Biochemist: This site mixes greasy side chains, arginines and an exposed strand edge, so a binder has to cover hydrocarbon while also satisfying charges and backbone groups. The target is an antibiotic biosynthesis monooxygenase from Rugosimonospora africana, and the binder is a 76-residue miniprotein.

Target sequence: MASRTVAAMTSEASGGPIIGITHFTIDPADSAEVKARHAAMVSALRATSPGPREACLGRIDEKTWAVIWRWDSIDHMRMTQETARNNPHVEAAFALTSGITGEALNVMDELPRVSEHE

Starting binder: SEVIVLRVSKKDFLLLKVFGGYSEEINEVIDELLDKLGLPFSMTFEEEVDEDGKKYVLVKIRAGDIVKTFKYYEED

The two are predicted to dock like this:
């Protein structure tokens, strides 16, 4: 009862979903390992927390890649961060990267995915 | 404003580089923006090197005209 009330208030007051975008540089020779480590990290985080609802790994060019993650709320993002603190897969995933920069932002509007019903 | 300078553990330094936040100071700012002011926020984070060659993570939190800036160094 109390936790559901607190969660609802926090969710509404938290400004909705959060998108995190983290850019980094890799050696192109590490591409397969970077992909494998990102997958292992996301799997490990989701096993111990709500984790990111969606997680994508993309690239701008051979050397410049980005992870794009989405959480349902700031609280879910914080739960991921708490779990990540002691998760060796997070350190492993970023060990092959340099020049890490990123951003986090509130989602102001989210439209339905272009549906397979069409 | 002023830039707030902090020191964090190796583990927290990694989280700041990757996710931009996990500290009481950042959480307090975000909670005030969302809960008290009803303002959506954005945050940027990047690893930088200072004049002495020491690495830090620069975190900026923005909501409208509000900007809060933190520099996080890894503990020795």
């Amino acid at each position: 009862m109390a936790s559901r009330t607190v969660a609802a208030m926090t969710s509404e007051a938290s400004g909705g979903p959060i998108i995190g975008i983290t850019h980094f540089t890799i050696d192109p020779a590490d591409s397969a390992e970077v992909k494998a480590r990102h997958a292992a990290m996301v799997s490990a985080l989701r096993a111990t927390s709500p984790g990111p609802r969606e997680a994508c790994l993309g690239r701008i060019d051979e050397k410049t890649w980005a992870v794009i993650w989405r959480w349902d709320s700031i609280d879910h993002m914080r739960m991921t961060q708490e779990t990540a603190r002691n998760n060796p897969h997070v350190e492993a995933a970023f060990a092959l990267t340099s020049g890490i920069t990123g951003e986090a932002l509130n989602v102001m509007d989210e439209l339905p995915r272009v549906s397979e019903h069409e | 404003s002023e830039v707030i300078v902090l020191r964090v553990s190796k583990k927290d330094f990694l989280l700041l580089k990757v996710f931009g936040g996990y500290s009481e100071e950042i959480n307090e700012v975000i909670d005030e923006l969302l809960d008290k002011l009803g303002l959506p926020f954005s945050m940027t984070f990047e690893e930088e090197v200072d004049e002495d060659g020491k690495k830090y993570v620069l975190v900026k939190i923005r909501a409208g005209d509000i900007v809060k800036t933190f520099k996080y160094y890894e503990e020795d």

How do they fit together?

Structural biologist: Every complex here is a model, and every binding outcome is a prediction drawn from those models, with nothing measured. The binder's first helix lies against target residues including W69, W71, R85 and F94. Its second helix meets target I74 and R78, and its second strand pairs with the target backbone between I100 and N106. Each variant is compared with the reference, the best design so far.

Biochemist: Take D35R/F41V/T44F. Binder F41 packs against target I18 and N106 and pairs with the N106 backbone, while D35 and T44 only graze the target.

Structural biologist: The modelled interface deteriorates. R35 gains a salt bridge to target D75, but V41 gives up the packing and backbone pairing, keeping a hydrogen bond to N106. Valine may be too short, though the substitutions are not separated.

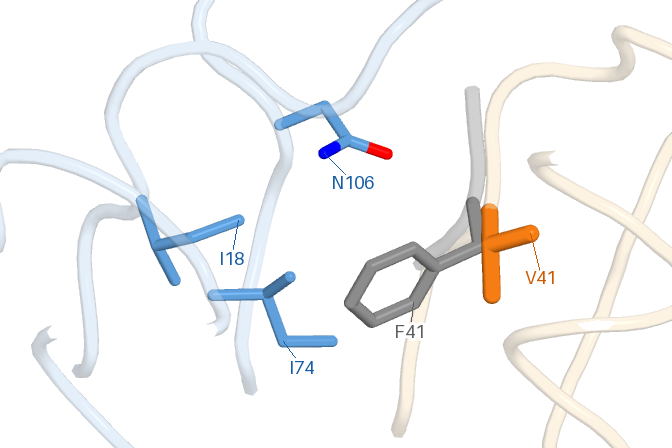
F41V near target I18, I74 and N106, with the old side chain gray, the new one orange and target residues blue. Only one of the repeated predictions is pictured each time, with dashes for its possible hydrogen bonds; the text counts only contacts that most of the models share.

Biochemist: What about K10Q/L15F/T44V? Binder L15 rests on target A84 and R85, K10 has no lasting contact, and T44 has hardly any.

Structural biologist: This is expected to hurt. F15 also reaches target V90, but binder K17, F19 and G21 lose contacts. Perhaps the larger ring displaces the first helix.

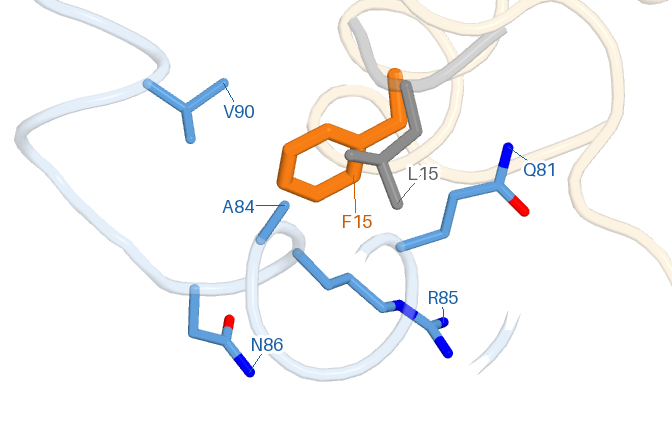
L15F beside target A84, R85 and V90.

Biochemist: And K10E/D12S/F45I? Binder D12 forms a salt bridge with target R85, and F45 covers target G102 and E103.

Structural biologist: The modelled interface gets worse. S12 cannot replace the salt bridge, and I45 keeps its backbone pairing with G102 but no longer covers E103. Either loss could matter.

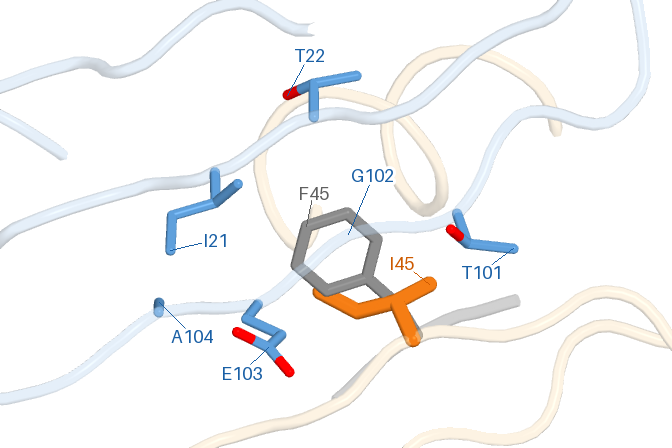
F45I over target G102, E103 and A104.

Biochemist: Suppose L15F comes alone, replacing the leucine on target A84 and R85.

Structural biologist: It is expected to hurt by itself. The ring lies on target Q81 and A84, leaving R85, and binder F19 loses target W71. I infer that the extra bulk disturbs neighbouring packing.

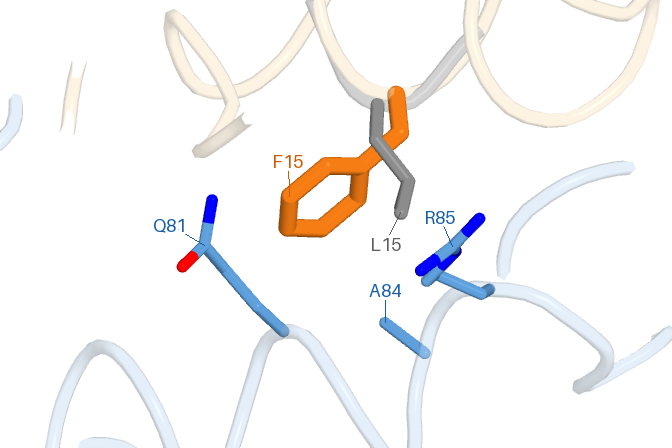
L15F with target Q81, A84 and R85.

Biochemist: How does D35M/M43S/E46Q fare? Binder M43 pairs with the backbone of target A104, E46 leans on target T101, and D35 is peripheral.

Structural biologist: The prediction is essentially unchanged. S43 keeps the pairing and Q46 still meets T101. Backbone hydrogen bonds need no particular side chain, which probably explains the tolerance at 43.

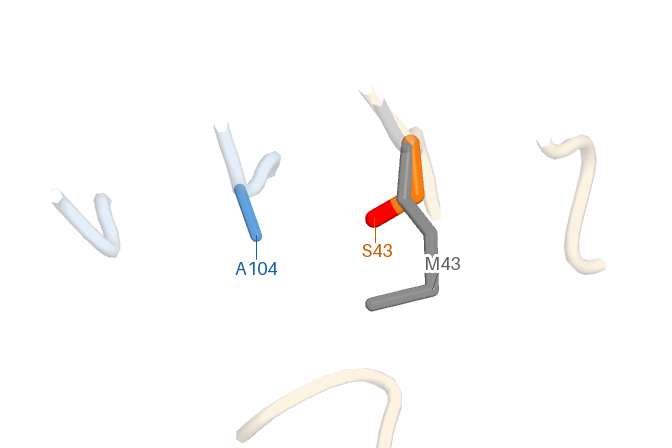
M43S opposite target A104.

Biochemist: D31S removes the binder carboxylate that forms a salt bridge with target R78.

Structural biologist: The modelled interface deteriorates. Serine still hydrogen-bonds to R78, but the charge pairing is gone, and binder N27 loses a hydrogen bond to the same arginine. The aspartate may hold R78 in place for its neighbour.

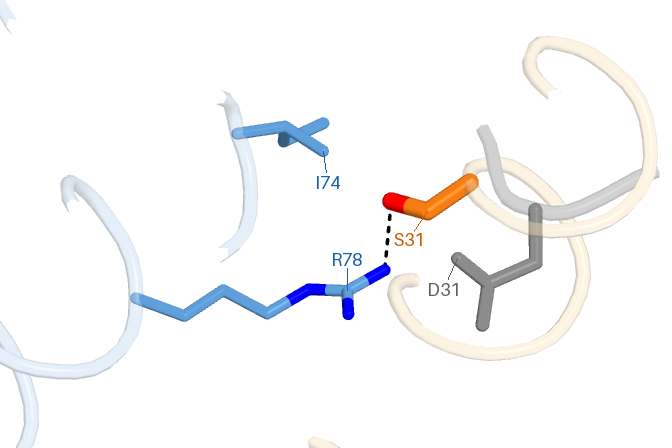
D31S near target I74 and R78.

Biochemist: Consider N27A/F45L/E46D. Binder N27 hydrogen-bonds to and packs against target R78, F45 covers target G102 and E103, and E46 touches target T101.

Structural biologist: That is expected to hurt badly. A27 scarcely reaches R78, L45 loses E103, and D46 draws back from T101. Shrinking all these side chains probably strips too much from the interface, but I cannot apportion the damage.

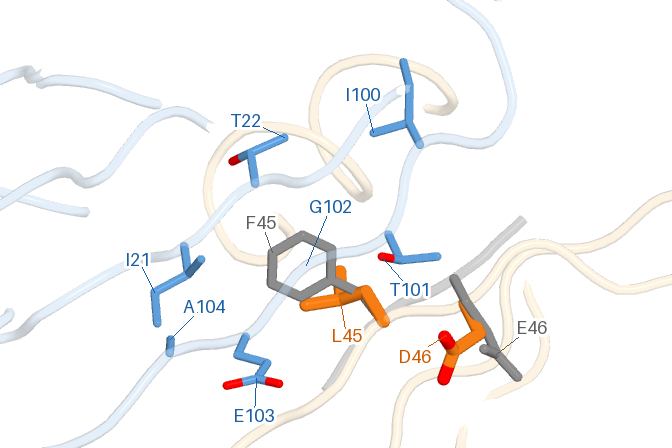
F45L and E46D along target T101, G102 and E103.

Biochemist: F41H keeps a ring where the binder meets target I18 and N106. What happens?

Structural biologist: The modelled interface deteriorates sharply. Histidine retains a hydrogen bond to N106 but loses the packing and backbone pairing. A polar ring is probably a poor partner for the hydrocarbon of target I18.

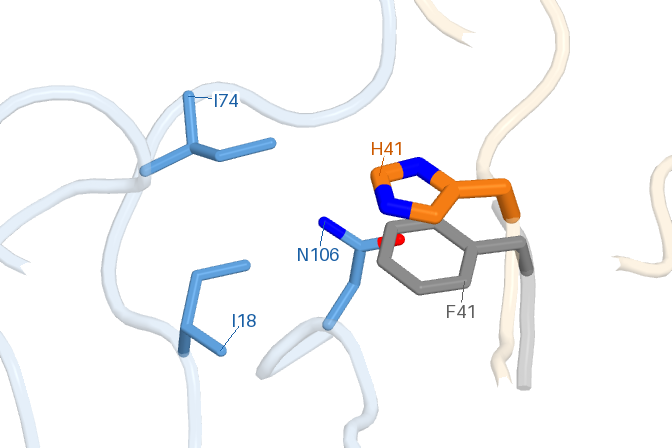
F41H facing target I18, I74 and N106.

Biochemist: Now L14V/G21D/D31E. Binder L14 packs on target V90 and E91, the G21 backbone hydrogen-bonds to target Q81, and D31 pairs with target R78.

Structural biologist: A large deterioration is predicted. V14 has no stable contact, and D21 and E31 only brush their partners. Glutamate keeps the charge yet loses the salt bridge, suggesting that length matters at 31, although any of these losses could contribute.

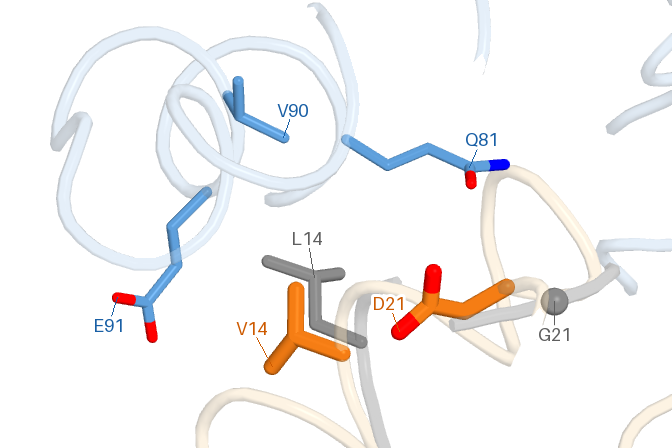
G21D and L14V with target Q81, V90 and E91.

Biochemist: What of E47V, where the binder's strand pairs with the backbone of target I100?

Structural biologist: The modelled interface is about as good as before, although V47 barely meets I100. This end of the strand pairing appears to contribute little.

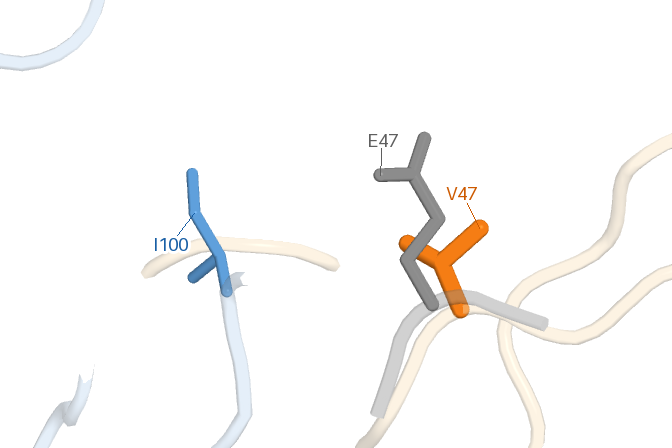
E47V next to target I100.

Biochemist: Y22G removes a binder loop tyrosine that lies on target Q81, E82 and R85 and hydrogen-bonds to E82.

Structural biologist: The modelled interface improves, and this variant becomes the reference. The G22 backbone hydrogen-bonds to target Q81 and R85, while binder G21 gives up its bond to Q81. Glycine's flexibility may let the loop settle closer to the target helix.

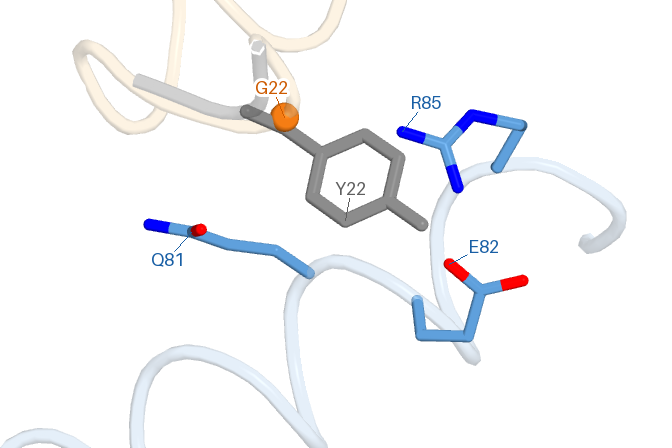
Y22G alongside target Q81, E82 and R85.

Biochemist: On that background, try V18I/F19W/F45W. Binder V18 packs on target F94, with a backbone hydrogen bond to target T22. F19 sits among target W69, W71, T80, Q81 and A84, and F45 spans target T101 to E103.

Structural biologist: Together they are expected to help, and all are carried into the new reference. Binder I18 keeps valine's contacts, W19 additionally reaches target L45 and V90, and W45 extends to target A104. The larger rings plausibly fill the pocket and cover the strand more fully, but no substitution can be credited individually.

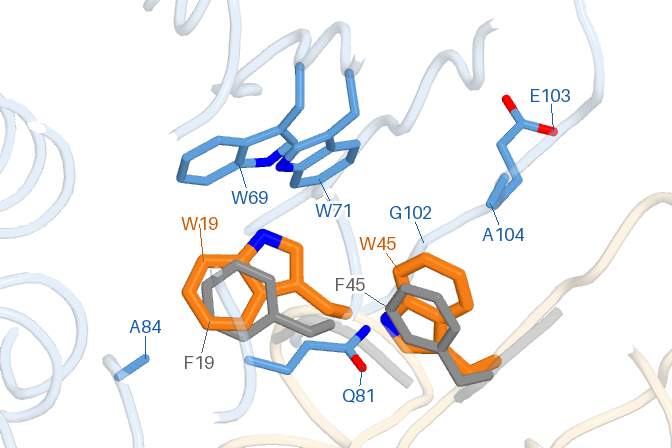
F19W and F45W with target W69, W71, Q81, A84 and G102 to A104.

Biochemist: Then L14Y/I30L/D31E? In this reference, binder L14 touches target E91, I30 packs on target I74, and D31 pairs with target R78.

Structural biologist: The modelled interface becomes much worse. Y14 adds a hydrogen bond to the E91 backbone, but L30 and E31 nearly lose their partners. The second helix seems to need exact shapes, though tyrosine may share the blame.

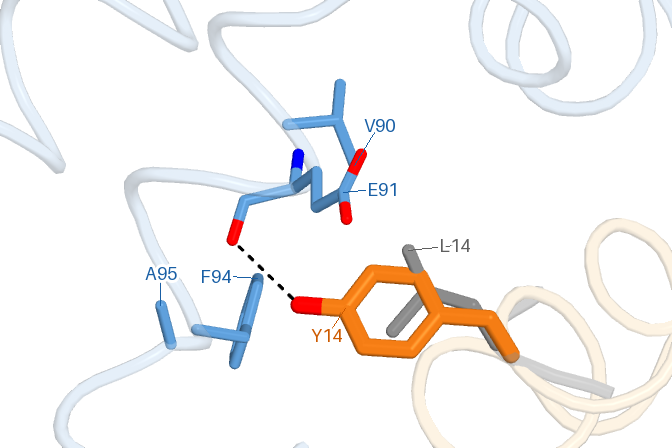
L14Y near target V90, E91 and F94.

Biochemist: K11Y replaces a binder lysine that packs on target R85 and hydrogen-bonds to target N86.

Structural biologist: It is expected neither to help nor to hurt. Tyrosine packs against N86 instead, which may offset the lost contacts. The reference keeps lysine.

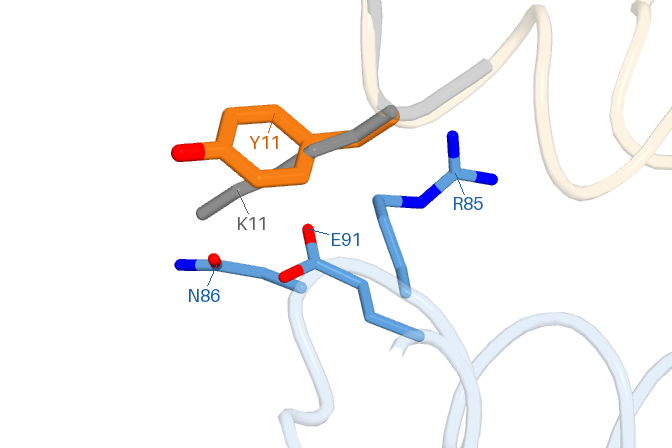
K11Y by target R85, N86 and E91.

Biochemist: K36E reverses a charge on the binder's second helix, at a position with no persistent target contact.

Structural biologist: The modelled interface holds level. Glutamate finds no partner either, so this charge probably lies too far away to matter.

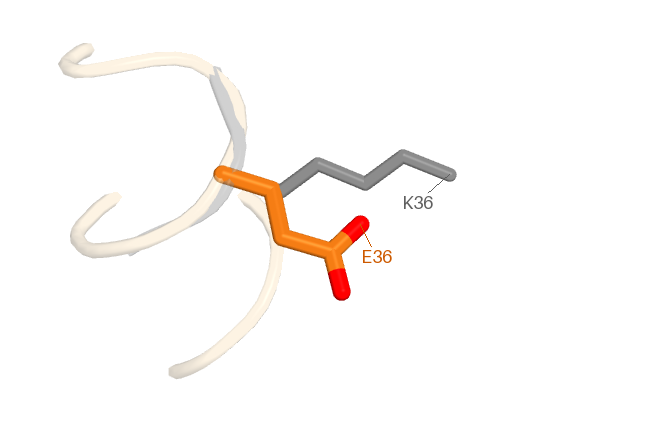
K36E, with no target residue close enough to be drawn.

Biochemist: And S9D? That binder loop serine also makes no regular contact.

Structural biologist: No real change is predicted, so it is not adopted. D9 does form a salt bridge with target R85, but binder D12 already pairs with that arginine, and another carboxylate may be redundant.

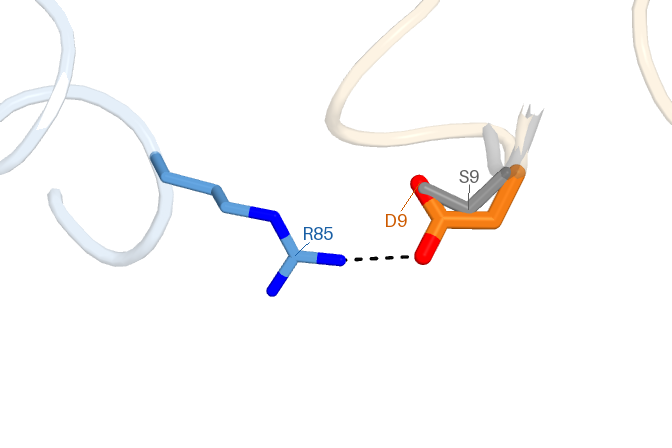
S9D and target R85.

Biochemist: What does L15F do in the tryptophan-bearing reference, where binder L15 still lies on target A84 and R85?

Structural biologist: Again it is expected to hurt. F15 keeps those contacts and adds target V90, while binder K11 shifts its hydrogen bond from target N86 to the R85 backbone. The contacts do not clearly explain the result, but phenylalanine fares worse in each background.

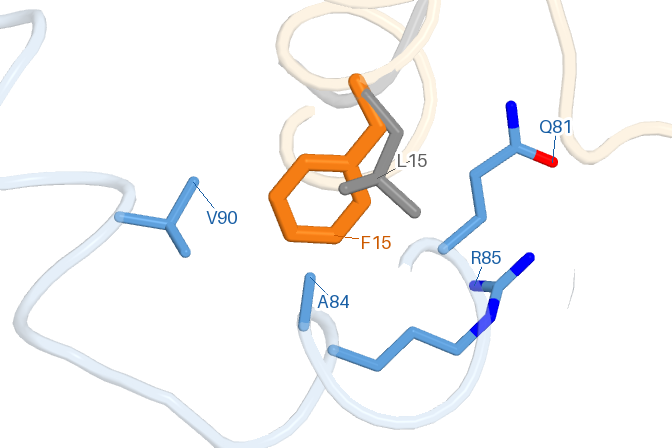
L15F among target Q81, A84, R85 and V90.

Biochemist: Take L14I/I30A/E47R. Binder L14 meets target E91, I30 meets target I74, and E47 pairs with the target I100 backbone.

Structural biologist: The modelled interface deteriorates severely. I14 keeps its contact, but A30 and R47 barely reach the target, and binder F41 loses target I18. Since E47V sheds the same backbone pairing harmlessly, I suspect a gap left by alanine, without being able to isolate it.

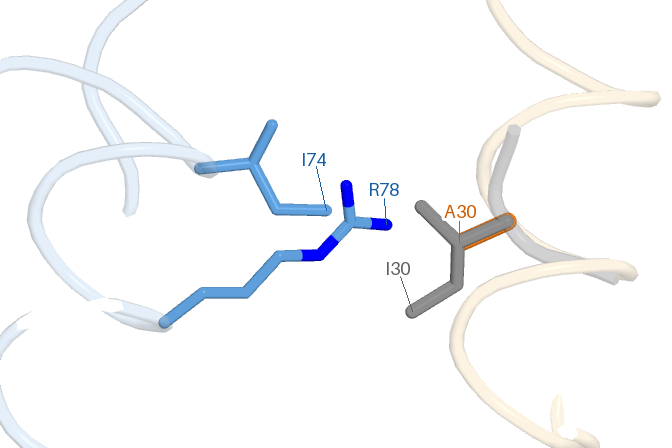
I30A opposite target I74 and R78.

Biochemist: What about F41L, replacing the binder ring that packs on target I18 and N106 and pairs with the N106 backbone?

Structural biologist: The prediction stays about the same, and phenylalanine remains. Leucine loses the backbone pairing, as valine and histidine do, but it still packs on target I18 and also reaches A104 and L105. That suggests hydrophobic reach matters more here than aromaticity or the pairing.

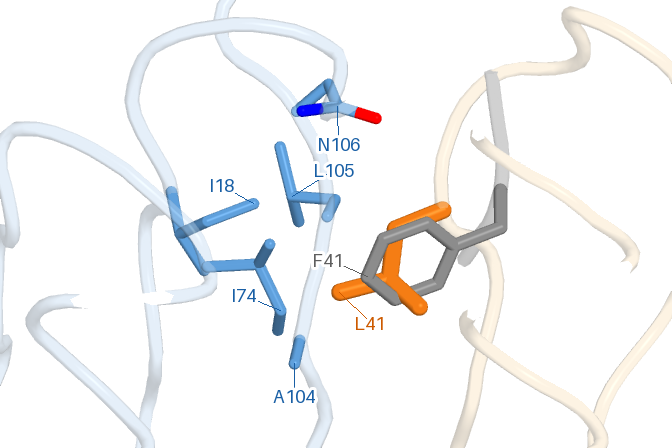
F41L against target I18, A104, L105 and N106.

Biochemist: Which design comes out best overall?

Structural biologist: The one carrying V18I/F19W/Y22G/F45W. It is predicted to bind better than the starting design, and its interface is modelled with confidence.

Final binder: SEVIVLRVSKKDFLLLKIWGGGSEEINEVIDELLDKLGLPFSMTWEEEVDEDGKKYVLVKIRAGDIVKTFKYYEED

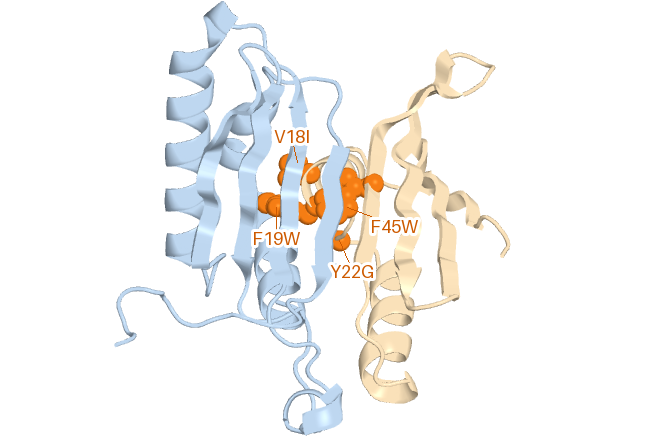
The whole final complex, with the target pale blue, the binder pale orange and the side chains that differ from the start as orange spheres.

Biochemist: So what does this target want from a binder?

Structural biologist: The predictions favor large aromatics at binder 19, in the pocket by target W69 and W71, and at binder 45, over the target strand. That evidence comes jointly with isoleucine at binder 18, against target F94. They also favor glycine at binder 22, leucine at 15, and phenylalanine or leucine at 41 to reach target I18.

On the second helix, they favor binder D31 paired with target R78. Binder N27 and I30 look worth keeping too, though they change only in combination. Binder positions 9, 11, 36, 43 and 47 tolerate the neutral-scoring substitutions described, and an added salt bridge is no guarantee of a predicted gain. The things to avoid are phenylalanine at binder 15, a polar ring at 41, loss of the charge at 31, and probably glutamate there or a trimmed side chain at 27 or 30.